User: The nanobody I'm studying covers the loops and helix ends around the Cys-Ala-Pro-Cys motif of a thioredoxin from Bacillales.

The target is: MSINIASIDNYQELVKEGFVIVDFYTDFCAPCKRFAKILDDVDFEMSFVNIVKVNATHYPELAERFDIKASPTVLFYKDNVIVEQHVGVIEMEPLKEKIASYIY

The starting binder is: QVQLVESGGGLVQAGGSLRLSCAASGFTLSGHTTHWYRQAPGKEREWVAAIIGGSGSTHYADSVKGRFTISRDNAKNTVYLQMNSLKPEDTAVYYCNVEKPYDGEAEFQYWGQGTQVTVSS

How does it sit there?

Advisor: Its CDR3 runs along target residues Lys69 to Ser71 and reaches Pro31 and Val89. CDR1 meets the target's Phe28, and the framework lies against target residues Thr57 to Pro60. Numbering is sequential along each chain, not an antibody scheme. All structures and binding effects here are computed, not measured. Each step mutates the binder and is compared with the incumbent, the best design so far.

User: What happens with Glu99Lys and Ala106Val in CDR3?

Advisor: Glu99 hydrogen-bonds to the target's Thr26, while Ala106 brushes its Pro31, Ser71 and nearby residues. The variant is predicted to bind far worse. It has no reliable modelled position, so whether the charge reversal or the added bulk is responsible stays open.

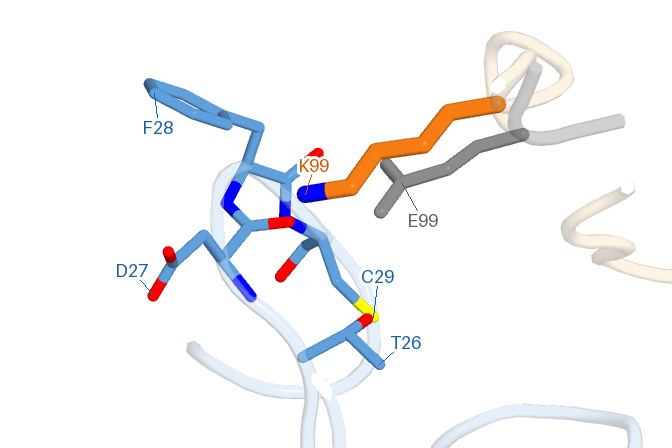
Glu99Lys, laid onto the earlier design's pose near target residues Thr26 to Cys29, with the old side chain gray, the new one orange and the target blue. Throughout, dashed lines are the polar contacts of just the one model drawn; some don't hold up in repeat predictions, and the text doesn't count them.

User: And Phe108Ala with Gln109Gly, also in CDR3?

Advisor: Phe108 rests on the target's Ala70. Gln109 hydrogen-bonds to its Thr26 and Ser71, and pairs backbones with its Lys69. The calculation strongly disfavors this pair. Again the placement is uncertain, but stripping both side chains plausibly removes support and loosens the loop.

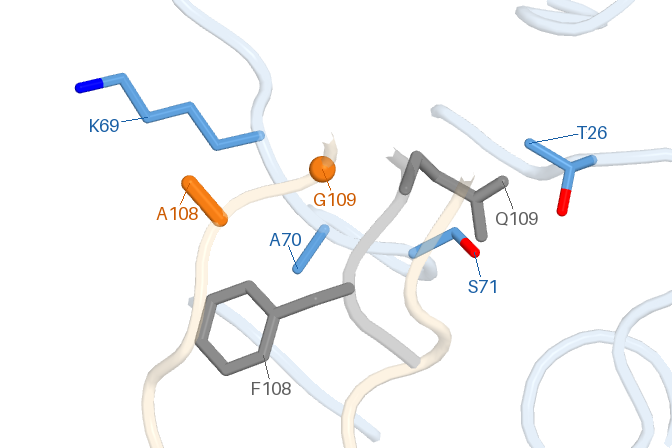
Phe108Ala and Gln109Gly beside the target's Thr26, Lys69, Ala70 and Ser71.

User: How about Glu107Tyr with Gln109Thr?

Advisor: Glu107 lies on the target's Cys29 and Pro31 and pairs backbones with its Ser71; Gln109 has the bonds just described. These mutations are predicted to improve binding greatly, and the variant becomes the incumbent. Tyr107 keeps the same partners, while Thr109 retains only the backbone bond. The framework contacts shift too, with the binder's Tyr37 bonding to the target's Thr57 backbone. An uncharged ring probably suits the nonpolar cysteine and proline better than a carboxylate does, though neither mutation is tested alone.

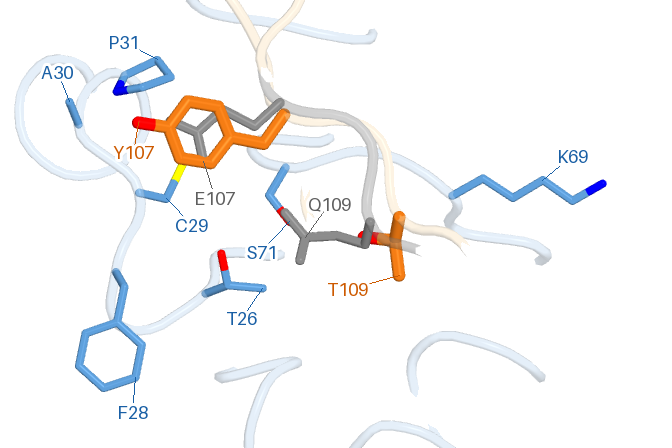
Glu107Tyr and Gln109Thr with the target's Thr26, Cys29, Pro31, Lys69 and Ser71.

User: What do Gly104Lys and Tyr107Gly do?

Advisor: Gly104, in CDR3, grazes the target's Pro31 and Arg34, and Tyr107 covers its Cys29 and Pro31. A large reduction in affinity is expected. Lys104 adds no real contact, and Gly107 keeps only the backbone bond. Uncovering the nonpolar patch is a likely cost, and losing glycine's flexibility at 104 may be another.

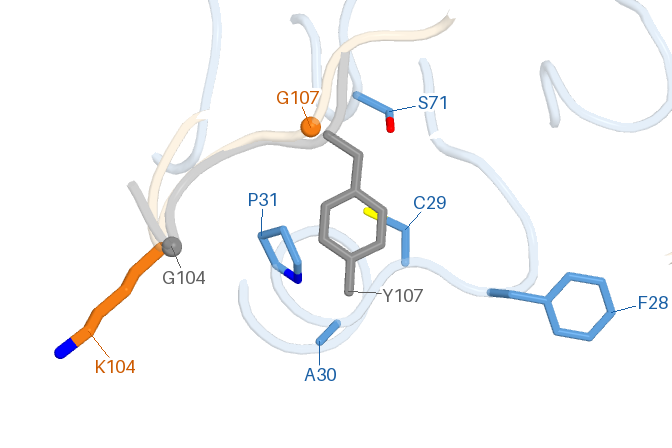
Gly104Lys and Tyr107Gly near the target's Cys29, Pro31 and Ser71.

User: What about Glu105Asp with Phe108Tyr?

Advisor: Glu105, in CDR3, pairs backbones with the target's Val89, and Phe108 sits on its Ala70. This variant is predicted to bind better and takes over as incumbent. Asp105 keeps the backbone bond, touches Val89 and forms a salt bridge with the target's Arg34, although it also lies near the target's like-charged Glu91. Tyr108 still rests on Ala70. The new contacts at 105 may help, but the tyrosine could share the credit.

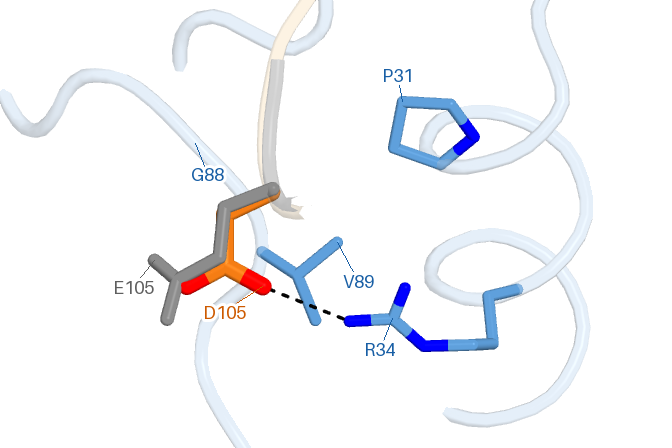
Glu105Asp among the target's Pro31, Arg34, Gly88 and Val89.

User: How do His35Lys in CDR1 and Ile52Trp in CDR2 fare?

Advisor: Both original residues press against the target's Phe28. The pair is predicted to impair binding severely. Lys35 still reaches the ring, but Trp52 finds no lasting contact, and the binder's Tyr37 and Arg45 lose contacts with the target's Pro60 and Glu61. A charge and a bulky indole may fit poorly around Phe28 and shift the framework.

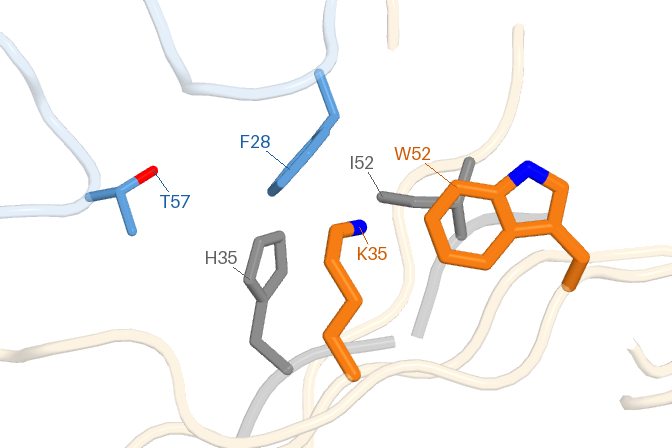
His35Lys and Ile52Trp beside the target's Phe28 and Thr57.

User: And Tyr107Arg with Thr109Val?

Advisor: Tyr107 spans the target's Cys29 and Pro31, while Thr109 offers just its backbone bond to the target's Lys69. The result is strongly disfavored by the calculation. Arg107 bonds to the target's Phe28 backbone but leaves Pro31, and Val109 adds contact with Lys69. Those gains seem not to pay for putting a charge on a nonpolar patch.

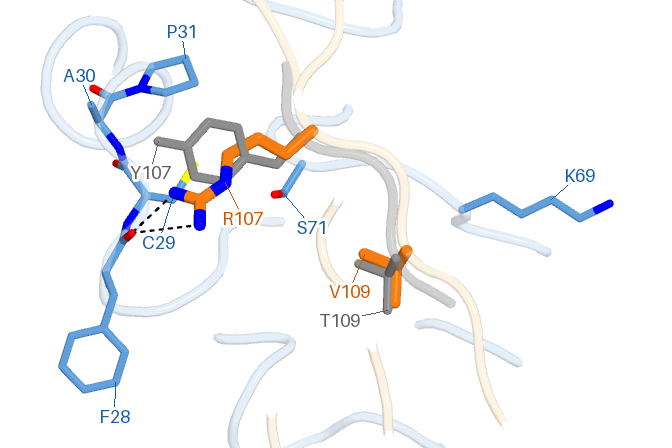
Tyr107Arg and Thr109Val with the target's Phe28, Cys29, Pro31 and Lys69.

User: What follows from Ile52His and Asp105Glu?

Advisor: Ile52 touches the target's Phe28, and Asp105 engages its Arg34 and Val89. Predicted binding is about unchanged, so the incumbent stays. His52 also meets Phe28. Glu105 keeps the salt bridge and backbone bond, losing only the packing against Val89. Either acid apparently serves, so the earlier gain cannot safely be credited to aspartate.

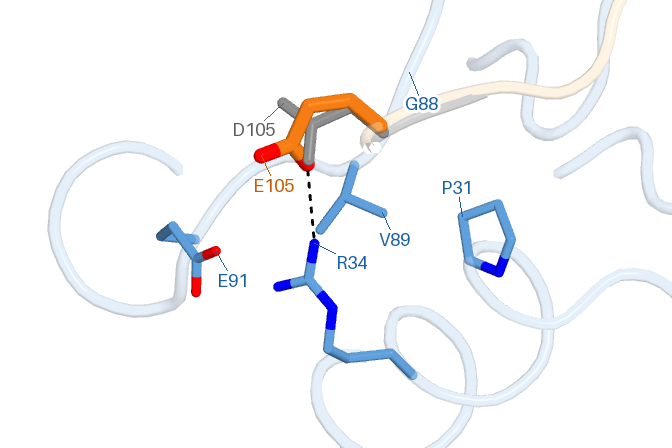
Asp105Glu near the target's Arg34, Val89 and Glu91.

User: How about Tyr107Asn and Tyr108Trp?

Advisor: Tyr107 covers the target's Cys29 and Pro31, and Tyr108 its Ala70. This combination is predicted to bind worse. Asn107 loses Cys29, while Trp108 spreads onto the target's Lys69 and Val87. A small polar side chain probably covers the patch poorly, and the wider reach at 108 does not evidently compensate.

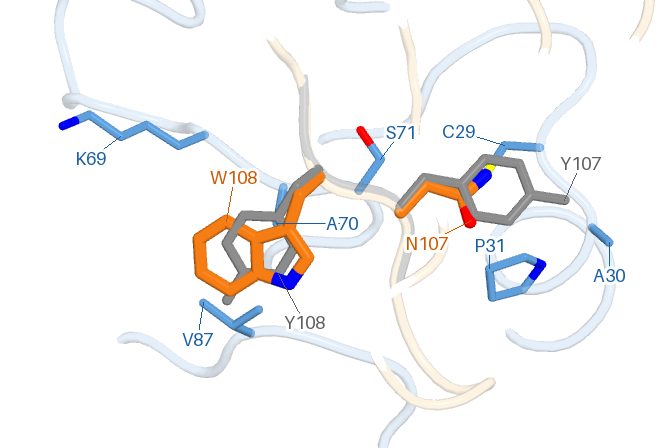
Tyr107Asn and Tyr108Trp with the target's Cys29, Pro31, Lys69, Ala70 and Val87.

User: What if Gly104Ser accompanies Tyr107Arg?

Advisor: Gly104 only skims the target's Pro31 and Arg34, next to the patch under Tyr107. Affinity is expected to fall sharply. Ser104 gains a backbone hydrogen bond to Arg34, and Arg107 again trades Pro31 for a bond to the target's Phe28 backbone. The recurrence casts suspicion on arginine, without clearing serine.

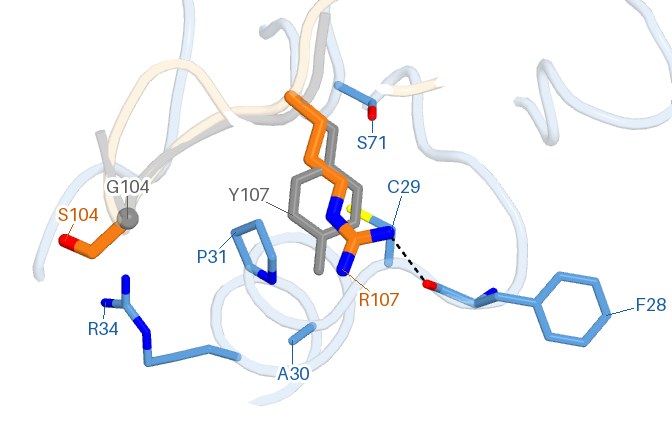
Gly104Ser and Tyr107Arg near the target's Phe28, Cys29, Pro31 and Arg34.

User: And Thr33Arg with Tyr107Phe?

Advisor: Thr33, in CDR1, hardly reaches the target's Phe28; Tyr107 lies on its Cys29 and Pro31. The calculation disfavors the pair heavily. Phe107 preserves the tyrosine's contacts, while Arg33 leans on Phe28 and bonds to its backbone. The binder's Tyr37 switches from the target's Thr57 backbone and Pro60 to its Asp27. Arginine may be displacing the framework, though the missing hydroxyl at 107 could also matter.

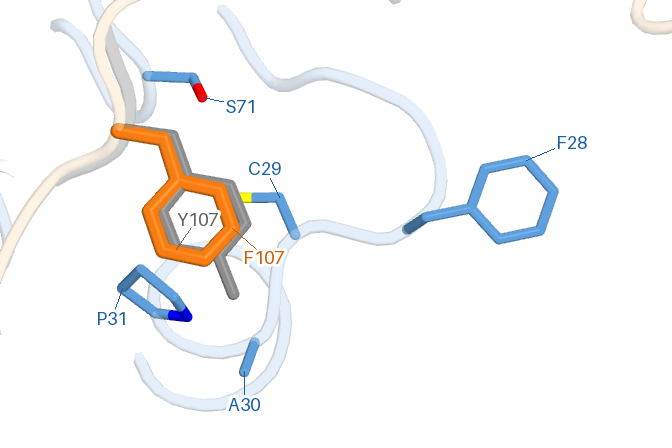
Tyr107Phe beside the target's Phe28, Cys29, Pro31 and Ser71.

User: What do Gly104Pro and Tyr108Trp give?

Advisor: Gly104 lightly touches the target's Pro31 and Arg34, and Tyr108 rests on its Ala70. Much worse binding is predicted. Pro104 gains a backbone bond to Arg34 and Trp108 adds the target's Lys69, so the contacts don't explain the loss. Proline might force an awkward loop shape.

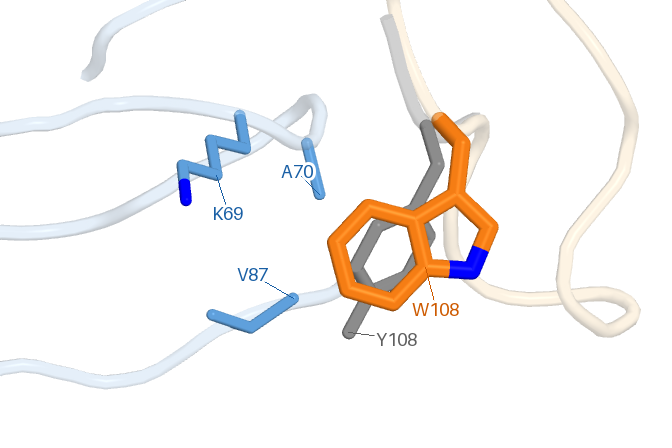
Tyr108Trp with the target's Lys69, Ala70 and Val87.

User: How does Asp105Val fare with Tyr107Arg?

Advisor: Asp105 bridges to the target's Arg34 and touches its Val89, while Tyr107 covers its Cys29 and Pro31. These mutations are expected to reduce affinity greatly. Val105 keeps only the backbone bond. Arg107 touches both Cys29 and Pro31 this time, so its recurring trouble may lie in its charge more than in lost coverage, though the vanished salt bridge confounds this step.

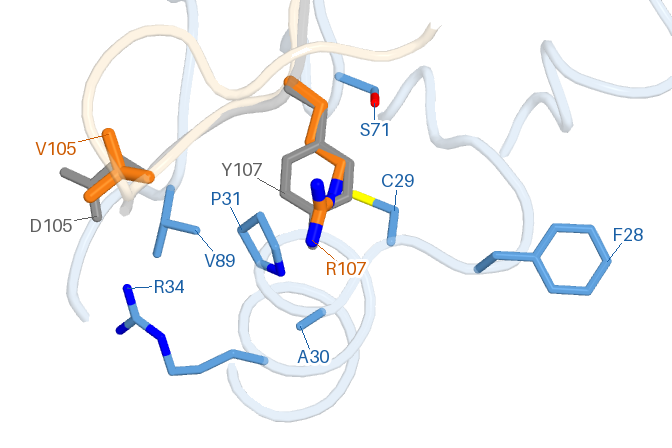
Asp105Val and Tyr107Arg among the target's Cys29, Pro31, Arg34 and Val89.

User: What about Asp105Asn and Tyr108Asp?

Advisor: Asp105 pairs with the target's Arg34, and Tyr108 lies against its Ala70. The variant is predicted to bind far worse. Asn105 reduces the salt bridge to a hydrogen bond, Asp108 makes only glancing contact, and the framework contacts rearrange. Weaker charge pairing and lost packing could both contribute.

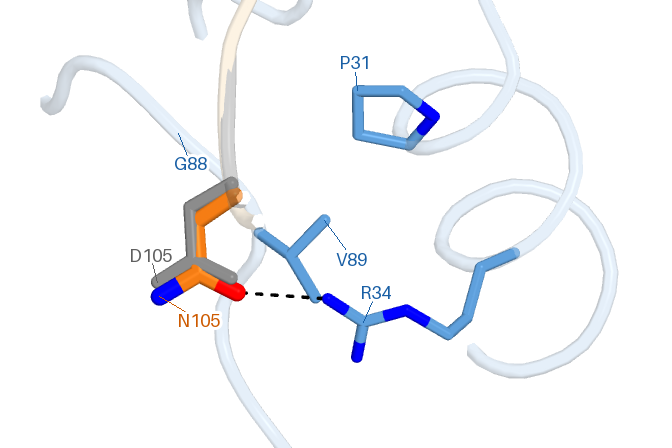
Asp105Asn near the target's Pro31, Arg34, Gly88 and Val89.

User: And Thr33Ile with Thr109Phe?

Advisor: Thr33 sits at the fringe of the target's Phe28, and Thr109 holds its Lys69 through the backbone alone. The pair is expected to enhance affinity and becomes the incumbent. Ile33 now presses on Phe28. Phe109 keeps the backbone bond and nestles among the target's Thr26, Ile68, Lys69, Ala70 and Ser71. Both plausibly bury more nonpolar surface, in shares that cannot be separated.

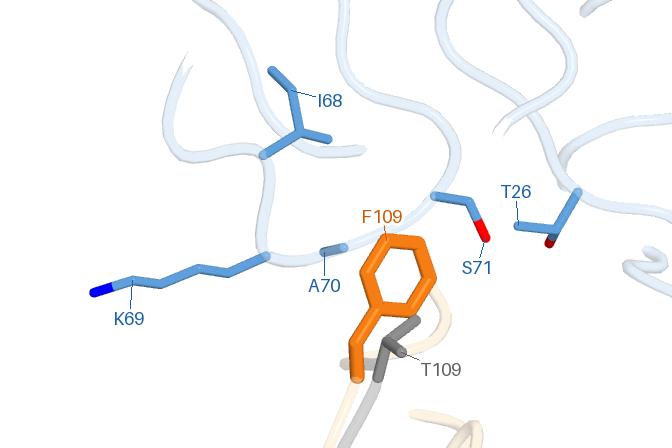
Thr109Phe amid the target's Thr26 and residues Ile68 to Ser71.

User: What comes of Ile33Trp and His59Leu?

Advisor: The binder's Ile33 and His59, the latter in CDR2, both flank the target's Phe28. The calculation strongly disfavors this variant. Trp33 still touches the ring, but Leu59 loses steady contact, and the binder's Tyr37 again slips toward the target's Asp27. As with Arg33, a large side chain may be pushing the binder out of position.

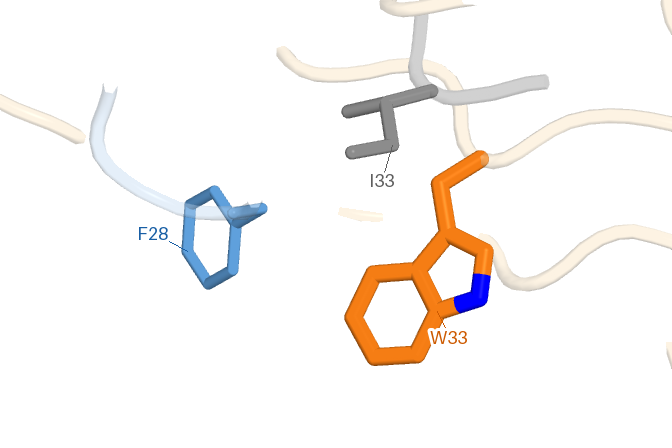
Ile33Trp beside the target's Phe28.

User: How about Tyr107Leu with Tyr108Arg?

Advisor: Tyr107 lies across the target's Cys29 and Pro31, and Tyr108 on its Ala70. Little change in binding is predicted, and the incumbent remains. Leu107 keeps the same contacts, while Arg108 only brushes the target's Lys69 and Ala70. Nonpolar bulk apparently suffices at 107, and a ring at 108 seems dispensable, unless the two effects cancel.

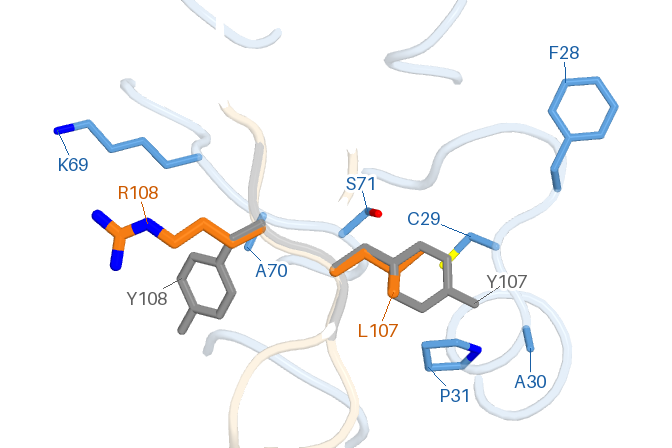
Tyr107Leu and Tyr108Arg with the target's Cys29, Pro31, Lys69 and Ala70.

User: And Tyr108Ser with Phe109Leu?

Advisor: Tyr108 meets the target's Ala70, and Phe109 fills the hollow between its Thr26 and residues 68 to 71. Together they are predicted to impair binding substantially. Ser108 scarcely touches the target, Leu109 no longer reaches Ile68, and several framework contacts shift. Shrinking both neighbors probably leaves this stretch underfilled.

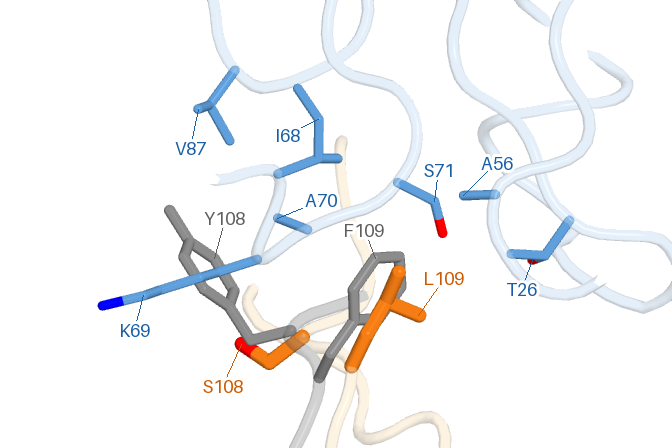
Tyr108Ser and Phe109Leu near the target's Thr26, Ile68, Lys69 and Ala70.

User: Which design is best overall?

Advisor: The incumbent carrying Thr33Ile, Glu105Asp, Glu107Tyr, Phe108Tyr and Gln109Phe. It is predicted to bind far better than the start, with a confidently modelled interface.

Its sequence is: QVQLVESGGGLVQAGGSLRLSCAASGFTLSGHITHWYRQAPGKEREWVAAIIGGSGSTHYADSVKGRFTISRDNAKNTVYLQMNSLKPEDTAVYYCNVEKPYDGDAYYFYWGQGTQVTVSS

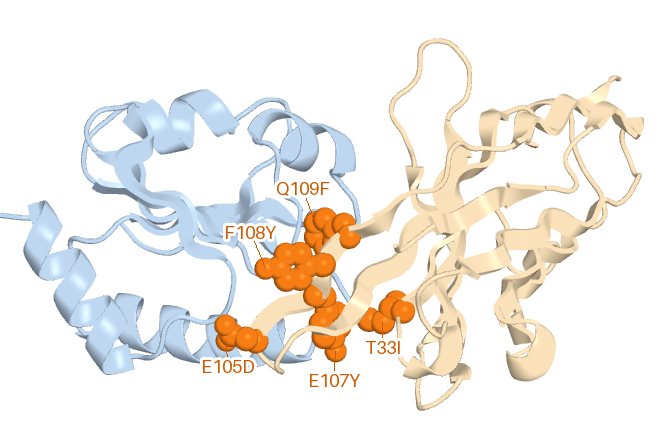
The final complex, with the target pale blue, the binder pale orange and the side chains that differ from the start as orange spheres.

User: So what does this target want from a binder?

Advisor: The predictions favor a CDR3 held by backbone bonds from positions 105, 107 and 109 to the target's Val89, Ser71 and Lys69. They favor a sizable uncharged side chain at 107, tyrosine or leucine, over the target's Cys29 and Pro31, and phenylalanine at 109 reaching its Ile68. An acid suits 105, although its salt bridge to the target's Arg34 is absent from the final model. Position 108 takes tyrosine and apparently tolerates arginine.

Around the target's Phe28, the favored arrangement is the binder's Ile33, His35, Trp47, Ala50, Ile52 and His59, with histidine also tolerated at 52. The binder's Glu99 bonds to the target's Thr26, while framework residues Tyr37 and Arg45 hold the target's Thr57, Pro60 and Glu64.

Since mutations come in pairs, the warnings are inferences. The predictions argue against arginine, glycine or asparagine at 107, small residues at 108, replacing Gly104, removing the acids at 99 or 105, and crowding the target's Phe28 with new tryptophans or positive charges.